# Mutating an antibody Fv against a bacterial N-acetyltransferase domain

The starting design is an antibody Fv whose two chains sit on neighboring patches of a bacterial N-acetyltransferase domain-containing protein. All structures and binding effects described here are computed predictions rather than measurements.

Target sequence: MEVLLQCKPFQDFSPFELYDNLRLRSDVFVMEQNCVFLDLDNKDQFCHHVLLYQNGVLEASARIVPPGVSYAEASIGRVVTSKVVRGTGLGKQLMQASIDHCQKLFGPGPIKIGAQVYARKFYENLGFEQAGDVYDEDGIDHIHMIRR

Starting design: VH: EVQLQQSGPELVQPGASVKISCKTSGYNFKYMYLHWVKQSHGKSLEWIGGIVTIIDKPSYKQSFKDKATLTVDKSSSTAYMELNSLTSEDSAVYYCATPALRYWGQGTLVTVSA VL: DILLTQSPAILSVSPGERVSFSCRASQSVNKYLHWFQQRINGSPRLLIEYAKFPLSGIPSRFSGSGSGTDFTLTINSVESEDIADYYCQQGEELPLTFGSGTKLEIK

The predicted pose of the binder on its target:
């Protein structure tokens, strides 16, 4: 079993890498979660993308969002894992890599996320704390969380 | 080490304009969200606006929308704030600050002579 | 705009005393309330972010609490170097706003 983590800006995607990333997001958000929304929100172009491959297959992805683009804080969003890697600890590796790259790109600072409520404990174990009440986003309950 | 170095004090006449610079180091300026804050003598702090470098988009508190203009020069890692049509009410110290207001410049004193 | 009301305007205490600064928001700011120190002739210095998290290098005698509309900054044992103005600031929505400040004096 071979795991590869990459972090690259949008402009460094090959067309195939971009397609695979968007396909993974669509598979999880639309097909698995039945979330109908405009996933391509014109923010991807300003982001770095963290890509996790297992045995040459893209299985998890996140995007690192600069301060001021989504929130005043830096953010990590579009966090997806395939069913294949879910529960294996690879989601934690993806998020830790995303946090580390966020700090490399933007220096020390808080990170804000909009997390689905069911994933609260996952993010708490990574040092995030809930910072607001439950809210609905695209038909799914979310909470804002801050990592300092 | 993140540092914000502002231009020196300005003594200007009413009706003139002034352009304050804020040069950054130790932060990747491409990803900056830089804030500007006014402090009149003996008064609290007032947010003027901020600018997100990567999208080159300023936002302003409504009361400053016709007073201040925020710009950036990525090649020199420098942000600018221009204040126009100066009056005595614009006399203050002006600060720049990084995302989350974590690091602040030393301040630029602007004095508008009566 | 969210109004932040700080009270009292002036706190006068003896060295070693515990002191608390109050900040009340006109509407909920959840946990997006931050505390600043400003010494005479100095720039503002961020002390506590998100109501309760001190920045690196902030002495352990400083702590923050609260959420929603009512927030407190506490210095457990005041030292002479703590003489300054203290401001709260909300980051829930634009425009960012600051309280009017509380001046700490040492008797």
């Amino acid at each position: 079993m071979e795991v590869l983590l990459q972090c690259k800006p949008f402009q460094d995607f090959s067309p195939f890498e971009l397609y695979d990333n968007l396909r993974l997001r669509s598979d999880v958000f639309v097909m698995e979660q039945n979330c109908v929304f405009l996933d391509l929100d014109n923010k991807d172009q300003f982001c770095h993308h963290v890509l996790l491959y297992q045995n040459g297959v893209l299985e998890a992805s996140a995007r690192i969002v600069p301060p001021g683009v989504s929130y005043a804080e830096a953010s990590i969003g579009r966090v997806v894992t395939s069913k294949v890697v879910r529960g294996t600890g690879l989601g934690k590796q993806l998020m830790q890599a995303s946090i580390d790259h966020c700090q490399k790109l933007f220096g020390p600072g808080p990170i804000k996320i909009g997390a689905q409520v069911y994933a609260r404990k996952f993010y708490e174990n990574l040092g995030f704390e809930q910072a607001g009440d439950v809210y609905d986003e695209d038909g799914i309950d979310h909470i804002h969380m801050i990592r300092r | 080490e993140v540092q914000l170095q502002q231009s020196g004090p300005e003594l200007v006449q009413p009706g003139a304009s002034v352009k304050i610079s804020c040069k950054t180091s130790g932060y990747n300026f491409k990803y900056m969200y830089l804030h500007w804050v006014k402090q009149s003598h003996g008064k609290s702090l007032e947010w003027i606006g901020g600018i997100v470098t990567i999208i080159d988009k300023p936002s302003y508190k409504q009361s400053f929308k016709d007073k201040a203009t925020l710009t950036v020069d990525k090649s020199s890692s420098t942000a600018y704030m221009e204040l126009n049509s100066l009056t005595s009410e614009d006399s203050a110290v002006y600060y720049c600050a990084t995302p989350a207001l974590r690091y602040w410049g030393q301040g630029t004193l602007v004095t508008v002579s009566a | 705009d969210i109004l932040l009301t700080q009270s009292p305007a002036i706190l006068s205490v003896s060295p070693g005393e515990r002191v608390s600064f109050s900040c009340r928001a006109s509407q909920s700011v959840n946990k997006y309330l931050h505390w600043f120190q400003q010494r005479i002739n100095g720039s503002p210095r961020l002390l506590i972010e998100y109501a309760k998290f001190p920045l690196s290098g902030i002495p352990s005698r400083f702590s923050g609490s609260g959420s929603g509309t009512d927030f407190t900054l506490t210095i457990n044992s005041v030292e002479s170097e703590d003489i300054a103005d203290y401001y709260c600031q909300q980051g829930e929505e634009l425009p960012l706003t600051f309280g009017s400040g509380t001046k700490l004096e040492i008797k």

Residues are numbered sequentially along each chain, not by an antibody numbering scheme.

The heavy chain covers a mostly nonpolar patch. Heavy-chain Y27, Y31, Y33, V52, I54, I55 and P99 gather around target F46, H48, F106 and the loop from P66 to A72, while heavy-chain A100 and R102 meet target P110 and G109.

The light chain faces a more charged surface. Light-chain Y32 and Y50 flank target I146 and hydrogen-bond to target K112 and E73, respectively. Light-chain K52 forms a salt bridge with target E129, and light-chain F53 rests against target E129 and R148.

Each round makes one mutation in the parent, the best design so far, and is judged against it.

## Round 1: heavy-chain Y31I

Heavy-chain Y31, in CDR-H1, lies against target H48, P66 and F106. With isoleucine here, predicted binding is much weaker, and the Fv has no reliable placement on the target. Isoleucine is hydrophobic but short and branched, so it probably cannot replace a flat ring that spans three cyclic side chains. The parent keeps its tyrosine.

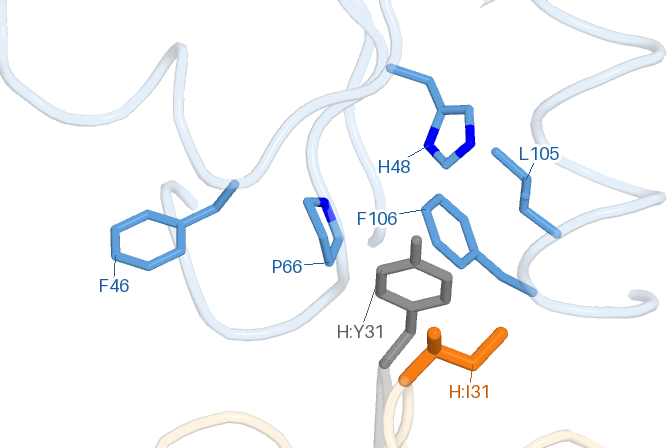
Heavy-chain Y31I overlaid on the parent's pose near target H48, P66 and F106, with the old side chain gray, the new one orange and target residues blue. Here and below, any dashes link polar atoms that lie close in one sampled model; a bond that most other predictions lack is treated as absent in the text.

## Round 2: heavy-chain V52P

In CDR-H2, heavy-chain V52 touches target G68. Proline brings a large predicted loss and is discarded. The complex cannot be modelled with confidence. Proline restricts the backbone and removes an amide hydrogen, which may distort the loop that also presents heavy-chain I54 and I55 to target F46.

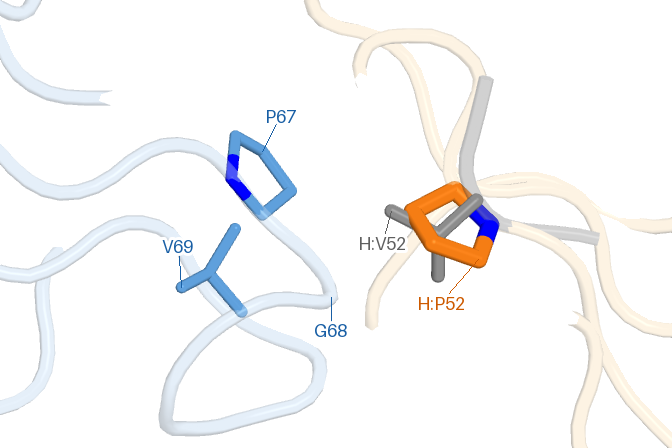
Heavy-chain V52P beside target P67, G68 and V69.

## Round 3: light-chain Y50V

Light-chain Y50, in CDR-L2, hydrogen-bonds to target E73 and contacts target E73, P110 and I146. Valine is predicted to be severely damaging, so tyrosine stays. No dependable binding geometry emerges, plausibly because valine has neither the hydroxyl for the carboxylate nor the reach to cover the nonpolar pair.

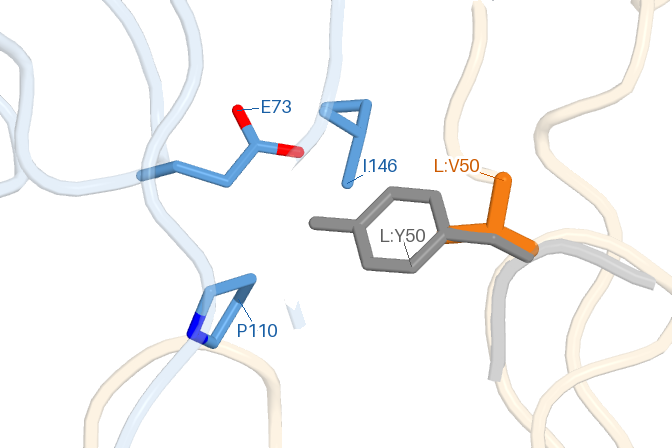
Light-chain Y50V overlaid on the parent's pose, with target E73, P110 and I146.

## Round 4: light-chain P54F

Light-chain P54, further along CDR-L2, only grazes target R148. Phenylalanine is predicted to be harmless but no improvement, and the parent is retained. The new residue hydrogen-bonds to target R148 through its backbone. That bond does not involve the ring, which seems to find little to do here.

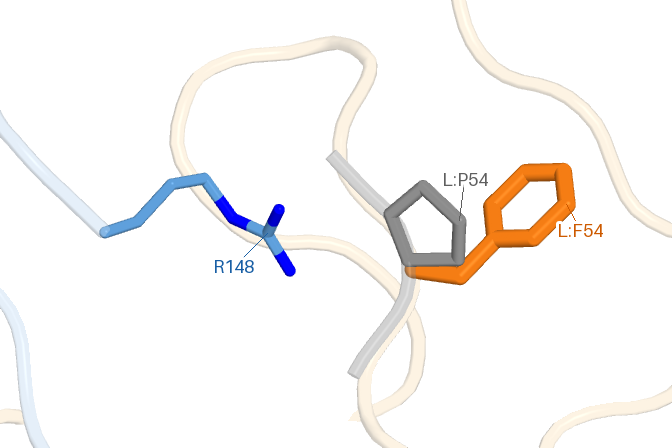
Light-chain P54F next to target R148.

## Round 5: light-chain Y50R

Arginine now replaces light-chain Y50, the residue that bridges target E73, P110 and I146. The mutation is predicted to impair binding greatly and is dropped. The Fv's position again becomes uncertain. Arginine could in principle pair with target E73, but taken with valine, this result suggests that the site needs tyrosine's combination of a rigid ring and a polar tip.

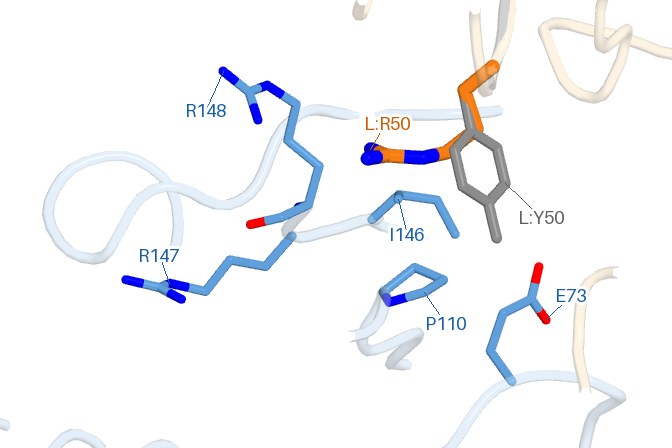
Light-chain Y50R overlaid on the parent's pose among target E73, P110, I146 and R148.

## Round 6: heavy-chain Y31E

Heavy-chain Y31, the ring against target H48, P66 and F106, becomes glutamate. A large predicted loss follows, with no trustworthy model of the complex, and the parent stands. Burying a charge on this patch is probably costly. Since isoleucine also fares badly, the missing aromatic ring is the likelier shared cause.

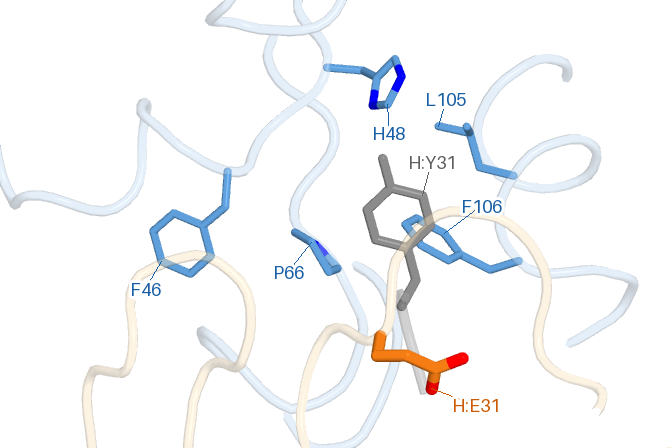
Heavy-chain Y31E with target H48, P66 and F106.

## Round 7: light-chain Y32W

Light-chain Y32, in CDR-L1, contacts target K112, A131 and I146, and hydrogen-bonds to K112 and the A131 backbone. Predicted binding is weaker with tryptophan, which is not adopted. The indole keeps all three neighbors, reaches target H144 and trades the old hydrogen bonds for one to target E73. Extra contact need not mean a better fit, and the larger ring may crowd the site.

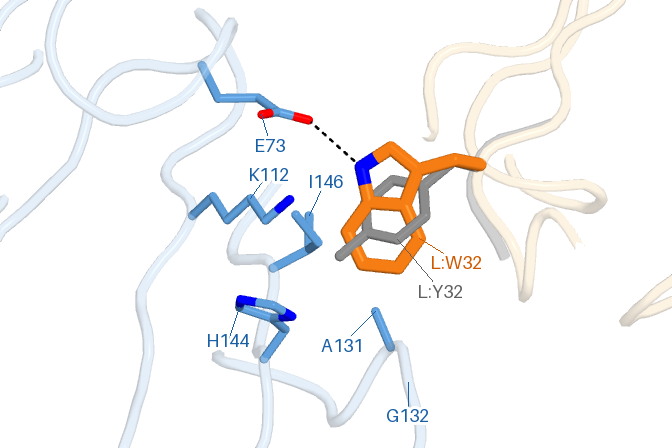
Light-chain Y32W among target E73, K112, A131, H144 and I146.

## Round 8: light-chain A51V

Light-chain A51, in CDR-L2, has no persistent contact with the target. Valine is predicted to be advantageous, and this variant becomes the parent.

Valine makes no lasting contact either, but its neighbors change. Light-chain Y50 now touches target R148, and the backbone of light-chain F53 hydrogen-bonds to that arginine, while light-chain Y32 loses its bond to the target A131 backbone. The effect appears indirect, perhaps because the added bulk settles CDR-L2 in a more suitable position.

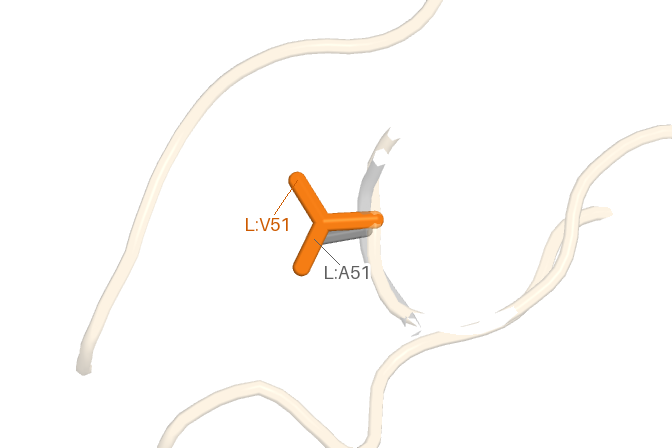
Light-chain A51V, with no target residue close enough to be drawn.

## Round 9: heavy-chain K30L

Heavy-chain K30, in CDR-H1, just brushes target Q11. Leucine is predicted to be very harmful and is not carried forward. The Fv no longer docks convincingly, and the loss of so faint a contact does not explain why.

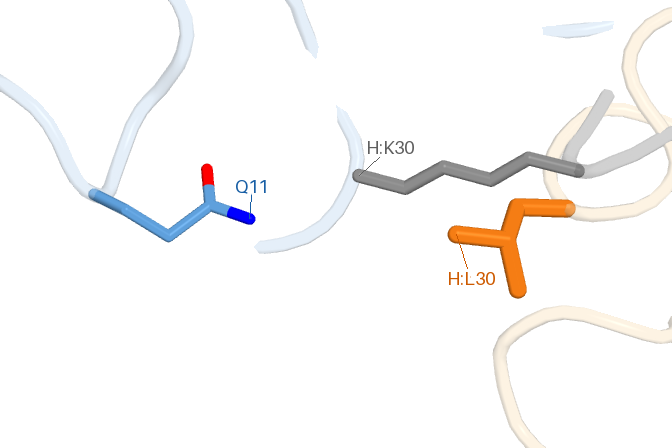
Heavy-chain K30L near target Q11.

## Round 10: heavy-chain Y27H

In the current parent, heavy-chain Y27 of CDR-H1 makes only glancing contact with target P67 and F106. Histidine gives a predicted loss, so tyrosine remains. The new ring leans on target G107, and the backbone bond from light-chain F53 to target R148 disappears. A smaller, more polar ring may support this loop less well, letting the whole Fv shift.

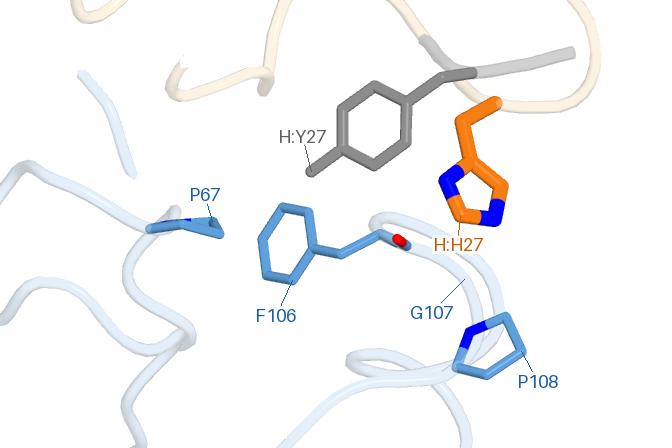
Heavy-chain Y27H with target P67, F106, G107 and P108.

## Round 11: light-chain Y32F

Light-chain Y32 still contacts target K112, A131 and I146, and hydrogen-bonds to K112. With phenylalanine, predicted binding is stronger, and the mutation joins A51V in the parent.

The ring keeps the same three neighbors without the hydrogen bond. Light-chain K31 gains a backbone-to-backbone bond with target A131, while light-chain Y50 lets go of target R148. Removing the hydroxyl may allow CDR-L1 to sit closer. Read alongside tryptophan, this suggests that a compact ring matters more here than side-chain hydrogen bonding.

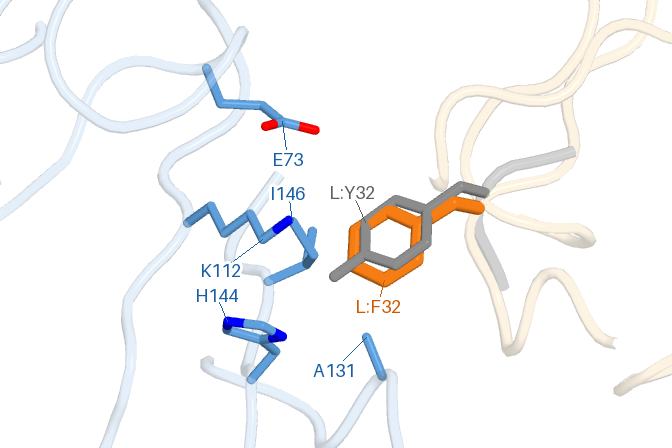
Light-chain Y32F against target K112, A131 and I146.

## Round 12: heavy-chain Y33F

Heavy-chain Y33, in CDR-H1, rests on target P67, G68 and A72. Phenylalanine is predicted to be tolerated, with no clear change in binding, so the parent keeps tyrosine. All three contacts persist, and heavy-chain I55 picks up target V69. The ring seems to do the work, with the hydroxyl neither helping nor hindering.

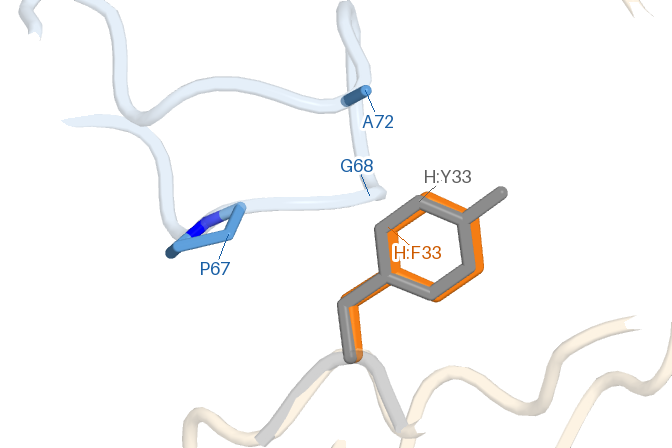
Heavy-chain Y33F over target P67, G68 and A72.

## Round 13: light-chain E49I

Light-chain E49, a framework residue just before CDR-L2, forms a salt bridge with target R148 in this parent. Isoleucine is predicted to impair binding and is set aside.

It scarcely reaches the arginine. Heavy-chain A100 also loses target P110, and heavy-chain R102 loses both target G109 and a hydrogen bond to the target P108 backbone. The charge pair probably helps hold the Fv in an orientation that serves both chains.

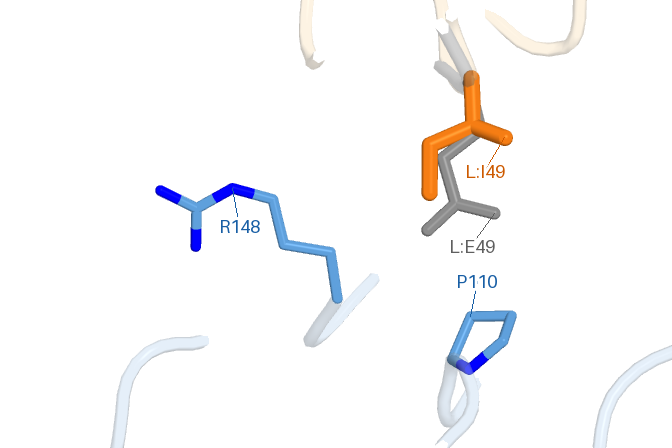
Light-chain E49I near target P110 and R148.

## Round 14: heavy-chain N28G

Heavy-chain N28, in CDR-H1, makes a marginal contact with target L105. Predicted binding is far weaker with glycine, and the parent is unchanged. Glycine holds no consistent contact, but that small difference hardly accounts for the result. Its flexibility may loosen the loop that carries heavy-chain Y31 and Y33.

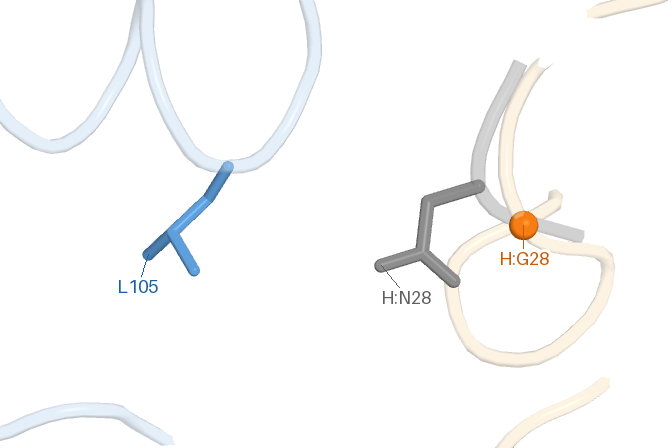
Heavy-chain N28G beside target L105.

## Round 15: heavy-chain A100T

Heavy-chain A100, in CDR-H3, sits against target P110. Threonine yields a predicted gain and is kept.

It contacts target E73 instead, while heavy-chain R102 gives up target G109 and its bond to the target P108 backbone. A slightly larger, polar side chain may suit the space beside the glutamate, although no hydrogen bond to it is modelled. The same R102 contacts vanish in round 13, so losing them does not by itself decide an outcome.

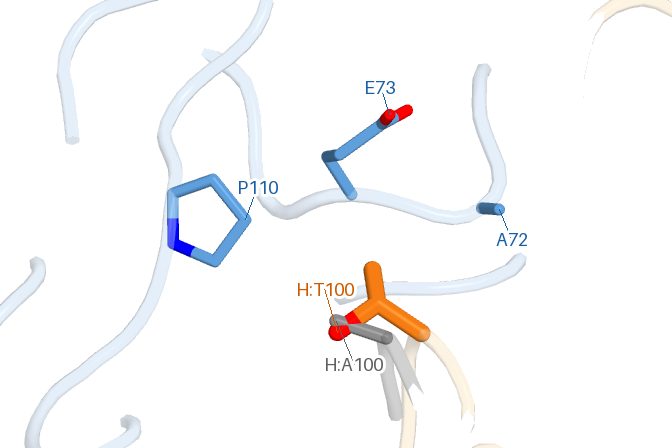
Heavy-chain A100T with target A72, E73 and P110.

## The resulting design

The best design overall carries light-chain A51V, light-chain Y32F and heavy-chain A100T. Its predicted binding is much stronger than that of the starting design, and its interface is modelled with confidence.

Final design: VH: EVQLQQSGPELVQPGASVKISCKTSGYNFKYMYLHWVKQSHGKSLEWIGGIVTIIDKPSYKQSFKDKATLTVDKSSSTAYMELNSLTSEDSAVYYCATPTLRYWGQGTLVTVSA VL: DILLTQSPAILSVSPGERVSFSCRASQSVNKFLHWFQQRINGSPRLLIEYVKFPLSGIPSRFSGSGSGTDFTLTINSVESEDIADYYCQQGEELPLTFGSGTKLEIK

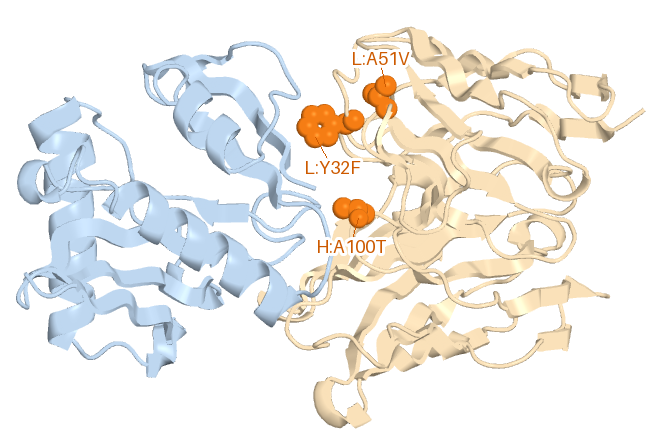
The final complex, with the target pale blue, the Fv pale orange and the side chains that differ from the start as orange spheres.

## What this target wants from a binder

The predictions favor aromatic rings on both patches. Heavy-chain Y31 covers target P66 and F106, and heavy-chain position 33 accepts tyrosine or phenylalanine over target P67, G68 and A72. Light-chain Y50 supplies a ring for target P110 and I146 and a hydroxyl for E73. Against target K112, A131 and I146, light-chain position 32 does best with phenylalanine.

Around these rings, the models prefer an acidic light-chain E49 opposite target R148, valine at light-chain 51 and threonine at heavy-chain 100. The salt bridge from light-chain K52 to target E129 and the contacts of heavy-chain I54 and I55 with target F46 remain in the final design but are untested.

The predictions argue against non-aromatic replacements for heavy-chain Y31 or light-chain Y50, tryptophan at light-chain 32 and proline at heavy-chain 52. They also favor keeping heavy-chain Y27, N28 and K30, where the mutations tried are costly even though these residues make little contact with the target.